# A nanobody against the mosquito ubiquitin-related modifier 1 homolog

The surface in question, on ubiquitin-related modifier 1 homolog from Anopheles gambiae, was a patch where β-strands met a helical segment and the surrounding loops. It mixed aliphatic and aromatic side chains with polar and charged ones.

Target sequence: MDDSIDEEVISGGSTITVEFSGGAETLFGGVKEHIVPLDGSKIVLLEEMLRWLRDHLLTGDAGLFLQENTVRPGILVMINDTDWDLMGETEYILQPGDHILFISTLHGG

Starting nanobody (VHH) sequence: QLQLVESGGGLVQAGGSMRLSCAASRNLDLTMMGWHRQAPGKQRELVANIVGGQTKYADSVKGRFTISRDNTKNTVYLQMNSLKVEDTAVYYCAALSMEDGAFYWGQGTQVTVSS

Structure prediction before any mutation:
Amino acid sequence: MDDSIDEEVISGGSTITVEFSGGAETLFGGVKEHIVPLDGSKIVLLEEMLRWLRDHLLTGDAGLFLQENTVRPGILVMINDTDWDLMGETEYILQPGDHILFISTLHGG
Amino acid sequence: QLQLVESGGGLVQAGGSMRLSCAASRNLDLTMMGWHRQAPGKQRELVANIVGGQTKYADSVKGRFTISRDNTKNTVYLQMNSLKVEDTAVYYCAALSMEDGAFYWGQGTQVTVSS
Repeated sequence: MDDSIDEEVISGGSTITVEFSGGAETLFGGVKEHIVPLDGSKIVLLEEMLRWLRDHLLTGDAGLFLQENTVRPGILVMINDTDWDLMGETEYILQPGDHILFISTLHGG
Repeated sequence: QLQLVESGGGLVQAGGSMRLSCAASRNLDLTMMGWHRQAPGKQRELVANIVGGQTKYADSVKGRFTISRDNTKNTVYLQMNSLKVEDTAVYYCAALSMEDGAFYWGQGTQVTVSS
């Protein structure tokens, strides 16, 4: 049982969906919708998910998506259709089945 | 269930080259395919991935490793050149399937670089 990734290999475990729009998808291979496995990735907080996205899916310039431990100004974050400002922002505790939407509002500007 | 089948690992002398291959058992909508590695006593780390046709490399392998994906999009390759002893690790193939809603890992293939 000494396998630090044992729970990561189970297919169909707890996941969340992340969606990118407003041009943010260009930083993620042009793919608008991705999944993030919660089990095995040791992701609890939204902040940890941001690092997971950077490490696994981000192909563009990280400075266009992240600033310090949060999203760059000009990126809106919706958690299940609610502005993350109302949900605790980076300290939000992710729930299986959550849908997180990132919208770039300053792309090209 | 999707299975990822790795091949190409083994023993190689430092400075040498090796090519890893990974084939998905089914042709799914794989939005990401890539490679991670885990050296003894260390955490698994990203080596390289392809997301939507764009590539990303860990700094430690940039310029030495090249990831590519065939036209069918169900097989990914890792060309490893100028290998170093610190590249010794188990290399795992990874894929993200939107169709299945799942992130898959391969069983791993050992790469050992001797000095």

All structures and outcomes here came from a prediction model, and real binding may differ. Residues are numbered sequentially along each chain, without an antibody numbering scheme. Each variant was made from, and compared with, the best design at that point, called the parent.

## 1. K56E and M98H

The first variant reversed the charge of binder Lys56 in CDR2 and replaced Met98 in CDR3 with histidine. The starting design had no reliable pose, so the contacts of its residues were unknown. Carrying these substitutions, the binder was predicted to bind worse than the parent. Its own placement was also uncertain, leaving the decline unexplained.

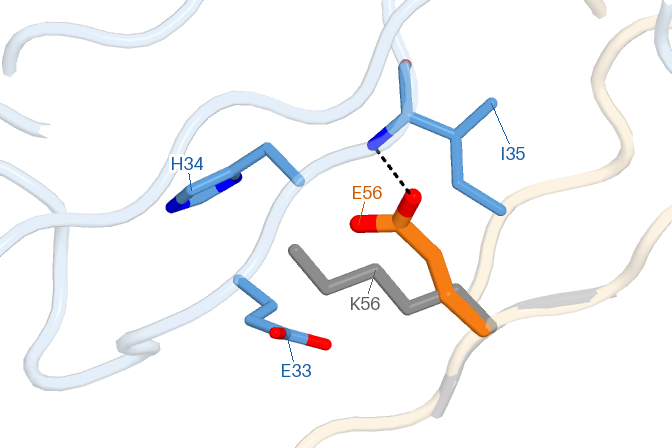
K56E near target Glu33, His34 and Ile35 (blue), with the parent overlaid on the variant's pose, the old side chain gray and the new one orange. Dashes in these pictures mark polar contacts in a single prediction; some don't hold up in repeat predictions, and the text doesn't count them.

## 2. T55N, G101N and Y104R

Asparagines replaced binder Thr55 in CDR2 and Gly101 in CDR3, while Tyr104, also in CDR3, became arginine. The computed consequence was weakened binding. No dependable pose emerged to show which substitution mattered, and the starting design remained the parent.

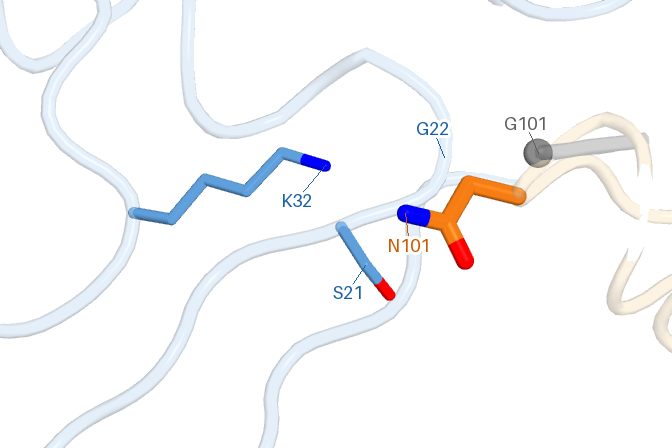
G101N with target Ser21, Gly22 and Lys32, the parent overlaid on the variant's pose.

## 3. Q54Y and K56I

Two polar CDR2 residues, Gln54 and Lys56, gave way to tyrosine and isoleucine. The modelled effect was a looser hold on the target. The loop had become more hydrophobic and lost a positive charge, but without a trustworthy interface neither could be tied to the result.

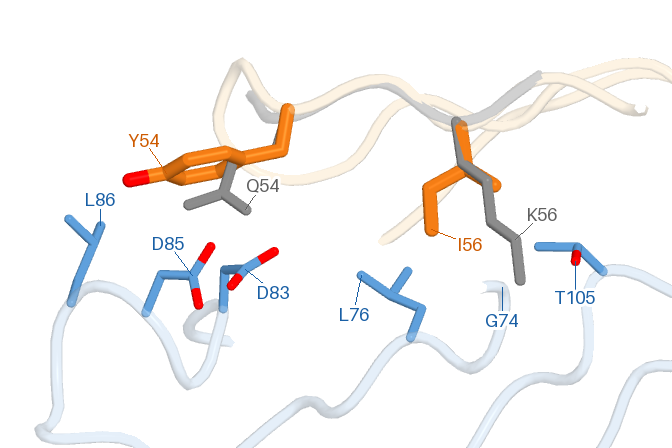
Q54Y and K56I with target Leu76, Asp83, Asp85 and Leu86, the parent overlaid on the variant's pose.

## 4. T55V and Y104A

Binder Thr55 traded its hydroxyl for a methyl group, and Tyr104 was cut back to alanine. With this pair, the binder was expected to bind less well than the parent. Its position stayed unresolved, so the structure offered no reason.

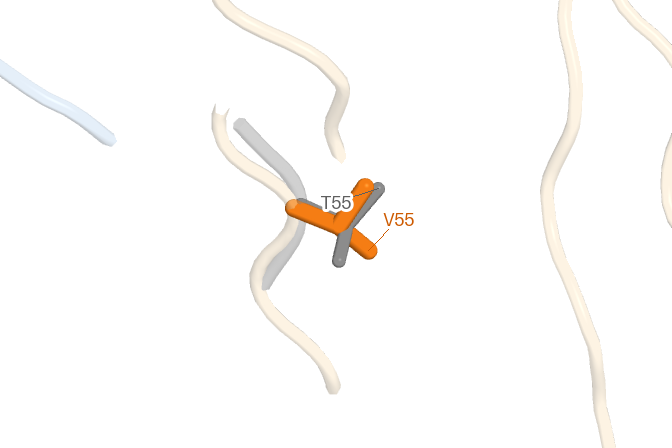
T55V, the parent overlaid on the variant's pose, with no target residue near enough to draw.

## 5. G52S, Q54T and A102Y

In CDR2, Gly52 became serine and Gln54 threonine, and in CDR3, Ala102 became tyrosine. The predicted result was weaker binding. All three new side chains carried hydroxyls, but the pose was too doubtful to assign them partners.

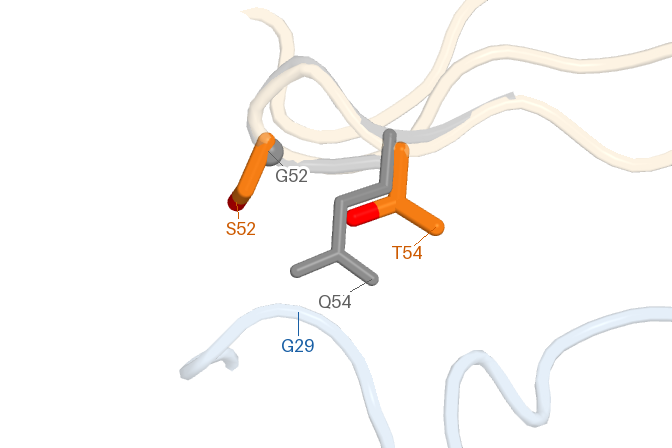
Q54T and G52S with target Gly29, the parent overlaid on the variant's pose.

## 6. A102W and Y104H

Both substitutions fell in CDR3, with a bulky tryptophan for Ala102 and histidine for Tyr104. The binder's computed grip loosened, again without a credible pose. Every variant that replaced Tyr104 had fared worse, though none had changed it alone.

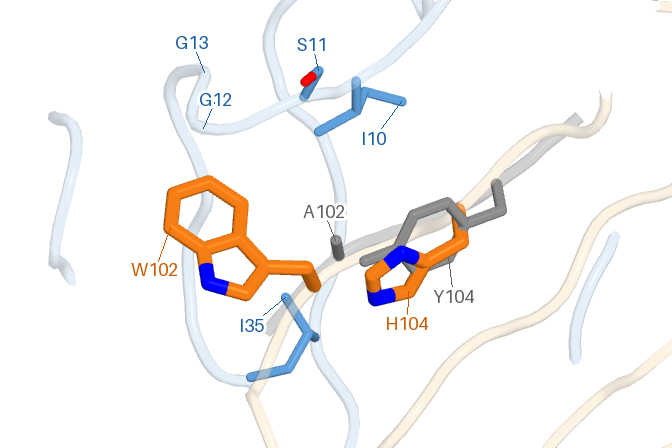
A102W and Y104H with target Ile10, Ser11, Gly12, Gly13 and Ile35.

## 7. M32Q and G101R

Met32 in CDR1 became the more polar glutamine, and Gly101 in CDR3 became arginine. So altered, the binder was predicted to bind worse than the parent. The model could not place it firmly enough to suggest why.

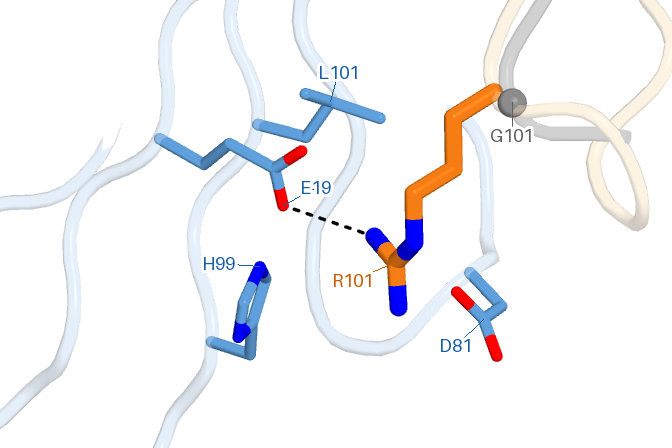
G101R with target Glu19, Asp81, His99 and Leu101, the parent overlaid on the variant's pose.

## 8. N49K and M98L

Lysine replaced Asn49 in CDR2, adding length and charge, and leucine replaced Met98 in CDR3. The modelled consequence was weakened binding. Leucine was the more conservative substitution, but there were no reliable contacts to separate the two effects.

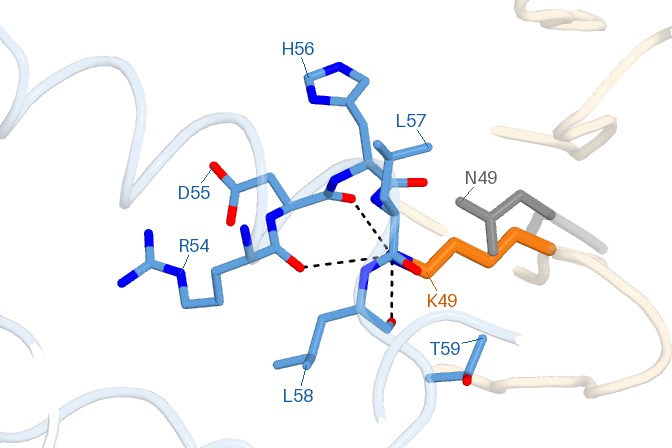
N49K beside the target stretch from Arg54 to Thr59.

## 9. Q54L and F103G

Binder Gln54 became leucine, and Phe103 in CDR3 became glycine. The expected effect on the hold was a loosening. Exchanging phenylalanine for glycine removes packing surface and frees the backbone, though the uncertain pose could not show whether either was responsible.

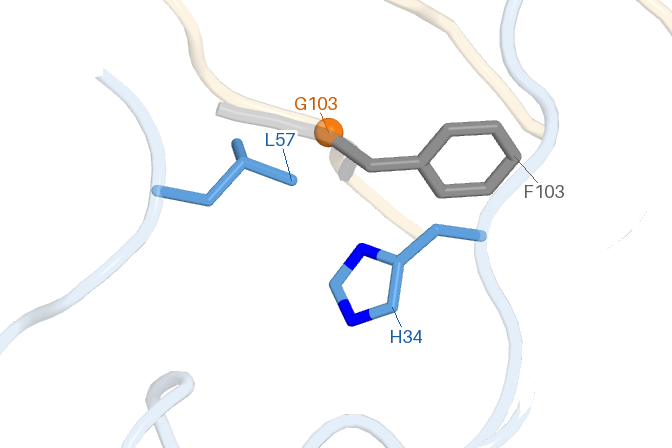
F103G with target His34 and Leu57, the parent overlaid on the variant's pose.

## 10. M32N and V51S

Two hydrophobic residues, Met32 in CDR1 and Val51 in CDR2, were made smaller and polar. Carrying both substitutions, the binder bound less well than the parent in the prediction. Lost hydrophobic packing was conceivable, but no secure pose supported that reading.

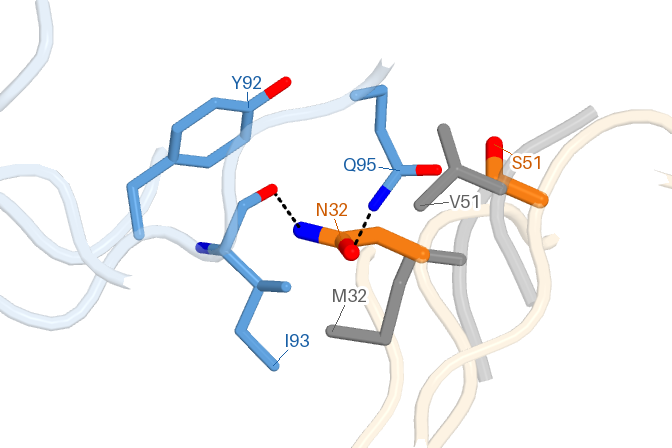
V51S and M32N with target Tyr92, Ile93 and Gln95, the parent overlaid on the variant's pose.

## 11. K56D and M98Q

Binder Lys56 became aspartate and Met98 became glutamine. The computed outcome was weaker binding, with the placement still in doubt. As in variant 1, an acid at 56 paired with a polar residue at 98 was disfavored, and the starting design stayed the parent.

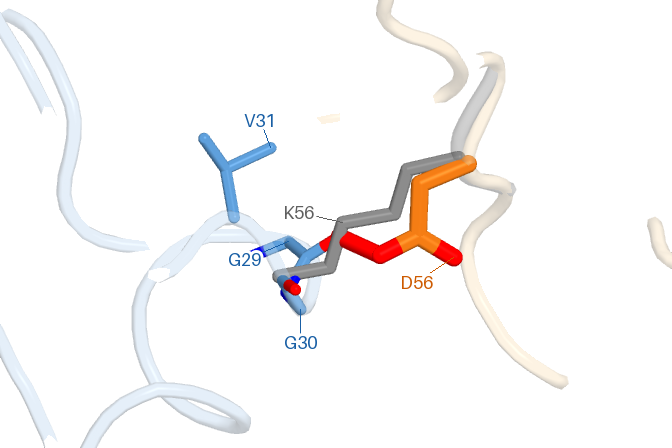
K56D with target Gly29, Gly30 and Val31, the parent overlaid on the variant's pose.

## 12. V51I, Q54G and G101A

Binder Val51 grew to isoleucine, Gln54 lost its side chain, and Gly101 gained a methyl group. The predicted hold became far tighter, and this variant became the parent.

The pose could now be interpreted. Binder Ile51 lay against target Leu57, Gly54 grazed target Gly29 and Thr59, and the backbone of Ala101 hydrogen-bonded to target Thr15. Glycine may have let CDR2 approach the target loops more closely than glutamine, tyrosine, threonine or leucine had allowed, but the three substitutions came together and none could be credited alone.

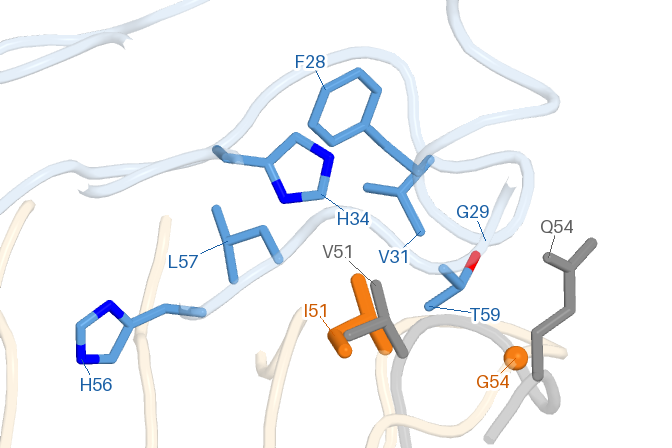
V51I and Q54G with target Phe28, Gly29, Val31, Leu57 and Thr59.

## 13. K56H, M98Y and A102L

Histidine, tyrosine and leucine replaced binder Lys56, Met98 and Ala102. In the parent, Lys56 hydrogen-bonded to the backbone of target Arg54 and Leu58 and rested against target Asp55 and His56. Met98 covered target Glu33, His34 and Ile35, while Ala102 only brushed target Thr15 and Ile35.

With these substitutions, the binder was predicted to bind far worse, and the parent was kept. The pose became unreliable again. Histidine probably lacked the reach and charge with which lysine engaged the backbone carbonyls at the helix end, although the larger CDR3 side chains could also have crowded the strands.

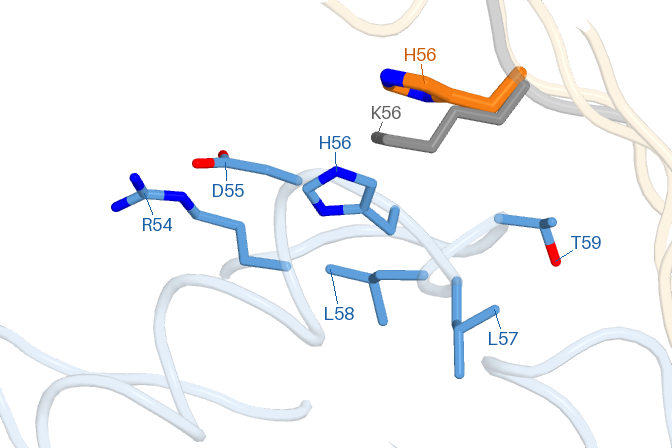
K56H beside target Arg54 to Thr59, the variant overlaid on the parent's pose.

## 14. L96E and A101V

In CDR3, glutamate replaced Leu96, which had leaned on target Ile35, and valine replaced Ala101, whose backbone had bonded to target Thr15. The modelled consequence was strengthened binding, and both substitutions were carried forward.

Glu96 packed against target His34 and Ile35 and hydrogen-bonded to His34 and to the Ile35 backbone. Val101 made only glancing contact with target Thr15, Thr17 and Ile35, without the earlier hydrogen bond, and binder Met32 lost its packing against target Leu57. The gain plausibly came from the carboxylate satisfying polar groups on the strand that leucine could not, though valine's share was not isolated.

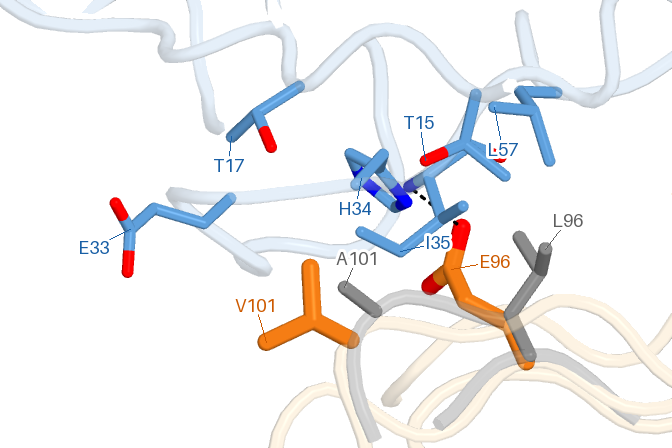
L96E and A101V with target Thr15, Thr17, His34 and Ile35.

## 15. I51V and E96D

Two binder side chains were each shortened by one carbon: Ile51, which sat against target Leu57, and Glu96, which bonded to target His34 and Ile35. The computed hold was neither appreciably tighter nor looser, so the parent stayed.

Val51 still reached Leu57. Asp96 gave up the His34 contacts but kept both the packing on Ile35 and the bond to its backbone. This suggested that the backbone bond mattered more than the bond to histidine, and that either branched side chain could serve at 51.

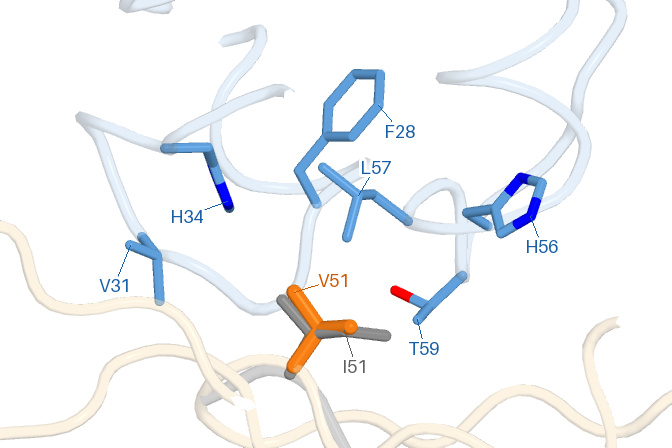
I51V with target Phe28, Val31, Leu57 and Thr59.

## 16. N49S and M98L

Serine replaced binder Asn49, which had hydrogen-bonded to the backbone of target His56. Leucine replaced Met98, which had lain across target Glu33, His34 and Ile35. Carrying the pair, the binder was expected to bind better than the parent, and it took the parent's place.

Ser49 only skimmed His56, Leu98 covered the same strand residues as methionine, and binder Ile51 gained contact with target Thr59. With a hydrogen bond lost, the contacts did not fully explain the improvement. A smaller residue at 49 may have let CDR2 settle, or the less flexible leucine may have been easier to order. M98L had also appeared in the poorer variant 8, with lysine at 49 and a different parent, so it was no guarantee of a gain.

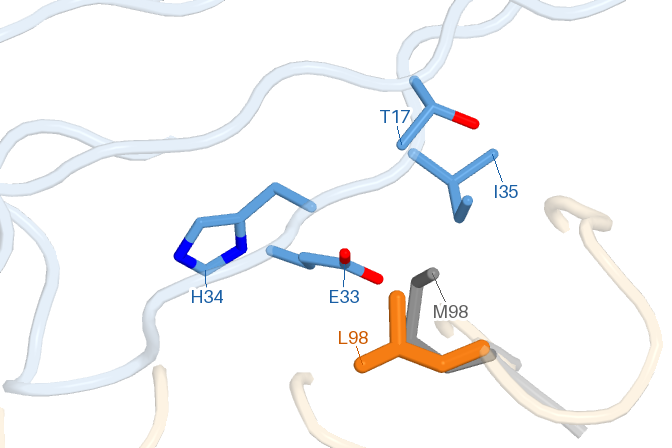
M98L with target Thr17, Glu33, His34 and Ile35.

## 17. E96L and V101I

Binder Glu96, bonded to target His34 and the Ile35 backbone, went back to leucine. Val101, in light contact with target Thr15, Thr17 and Ile35, grew to isoleucine. The predicted consequence was greatly weakened binding, and neither substitution was kept.

Both new side chains packed against Ile35, but the hydrogen bonds from position 96 were gone. Read alongside variants 14 and 15, this pointed to a preference for a hydrogen-bond acceptor there, although extra bulk at 101 may have added to the loss.

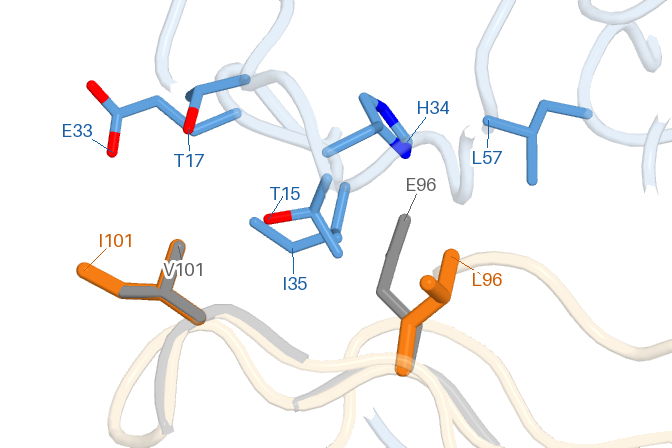
E96L and V101I with target Thr15, Thr17, His34 and Ile35.

## The best design and what the predictions favored

Variant 16 ranked highest, with predicted binding far better than the start and an interface modelled with moderate confidence. It differed from the start by N49S, V51I, Q54G, L96E, M98L and G101V.

Final sequence: QLQLVESGGGLVQAGGSMRLSCAASRNLDLTMMGWHRQAPGKQRELVASIIGGGTKYADSVKGRFTISRDNTKNTVYLQMNSLKVEDTAVYYCAAESLEDVAFYWGQGTQVTVSS

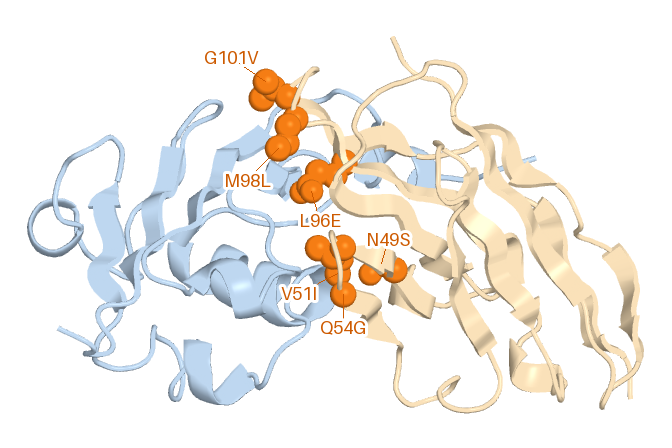
The whole final complex, with the target pale blue, the binder pale orange and the side chains that differ from the start as orange spheres.

Much of the modelled interface came from unchanged residues. Binder Phe103 lay against target Pro37 and Trp52 and made a backbone-to-backbone hydrogen bond with target Gly12, as binder Gly53 did with target Gly29. Binder Tyr104 rested on target Ser11, to which framework Trp105 bonded through its backbone while covering target Val9. Framework His36 and Leu46 met target His56, and Thr31 in CDR1 met target Val31.

In CDR2, the predictions favored lysine at 56 to reach the backbone at the end of the target helix, isoleucine or valine at 51 against target Leu57, and small residues at 49 and 54. In CDR3, they favored a carboxylate at 96 for the backbone of target Ile35, leucine or methionine at 98 along the same strand, and a modest side chain such as alanine or valine at 101.

They disfavored variants that replaced binder Lys56, Phe103 or Tyr104, put polar or aromatic residues at 98, or exchanged the acid at 96 for leucine. Because every variant combined substitutions, these preferences remained inferences about individual positions. Together they described a binder that hydrogen-bonded to the target's exposed backbone and placed moderately sized hydrophobic side chains alongside.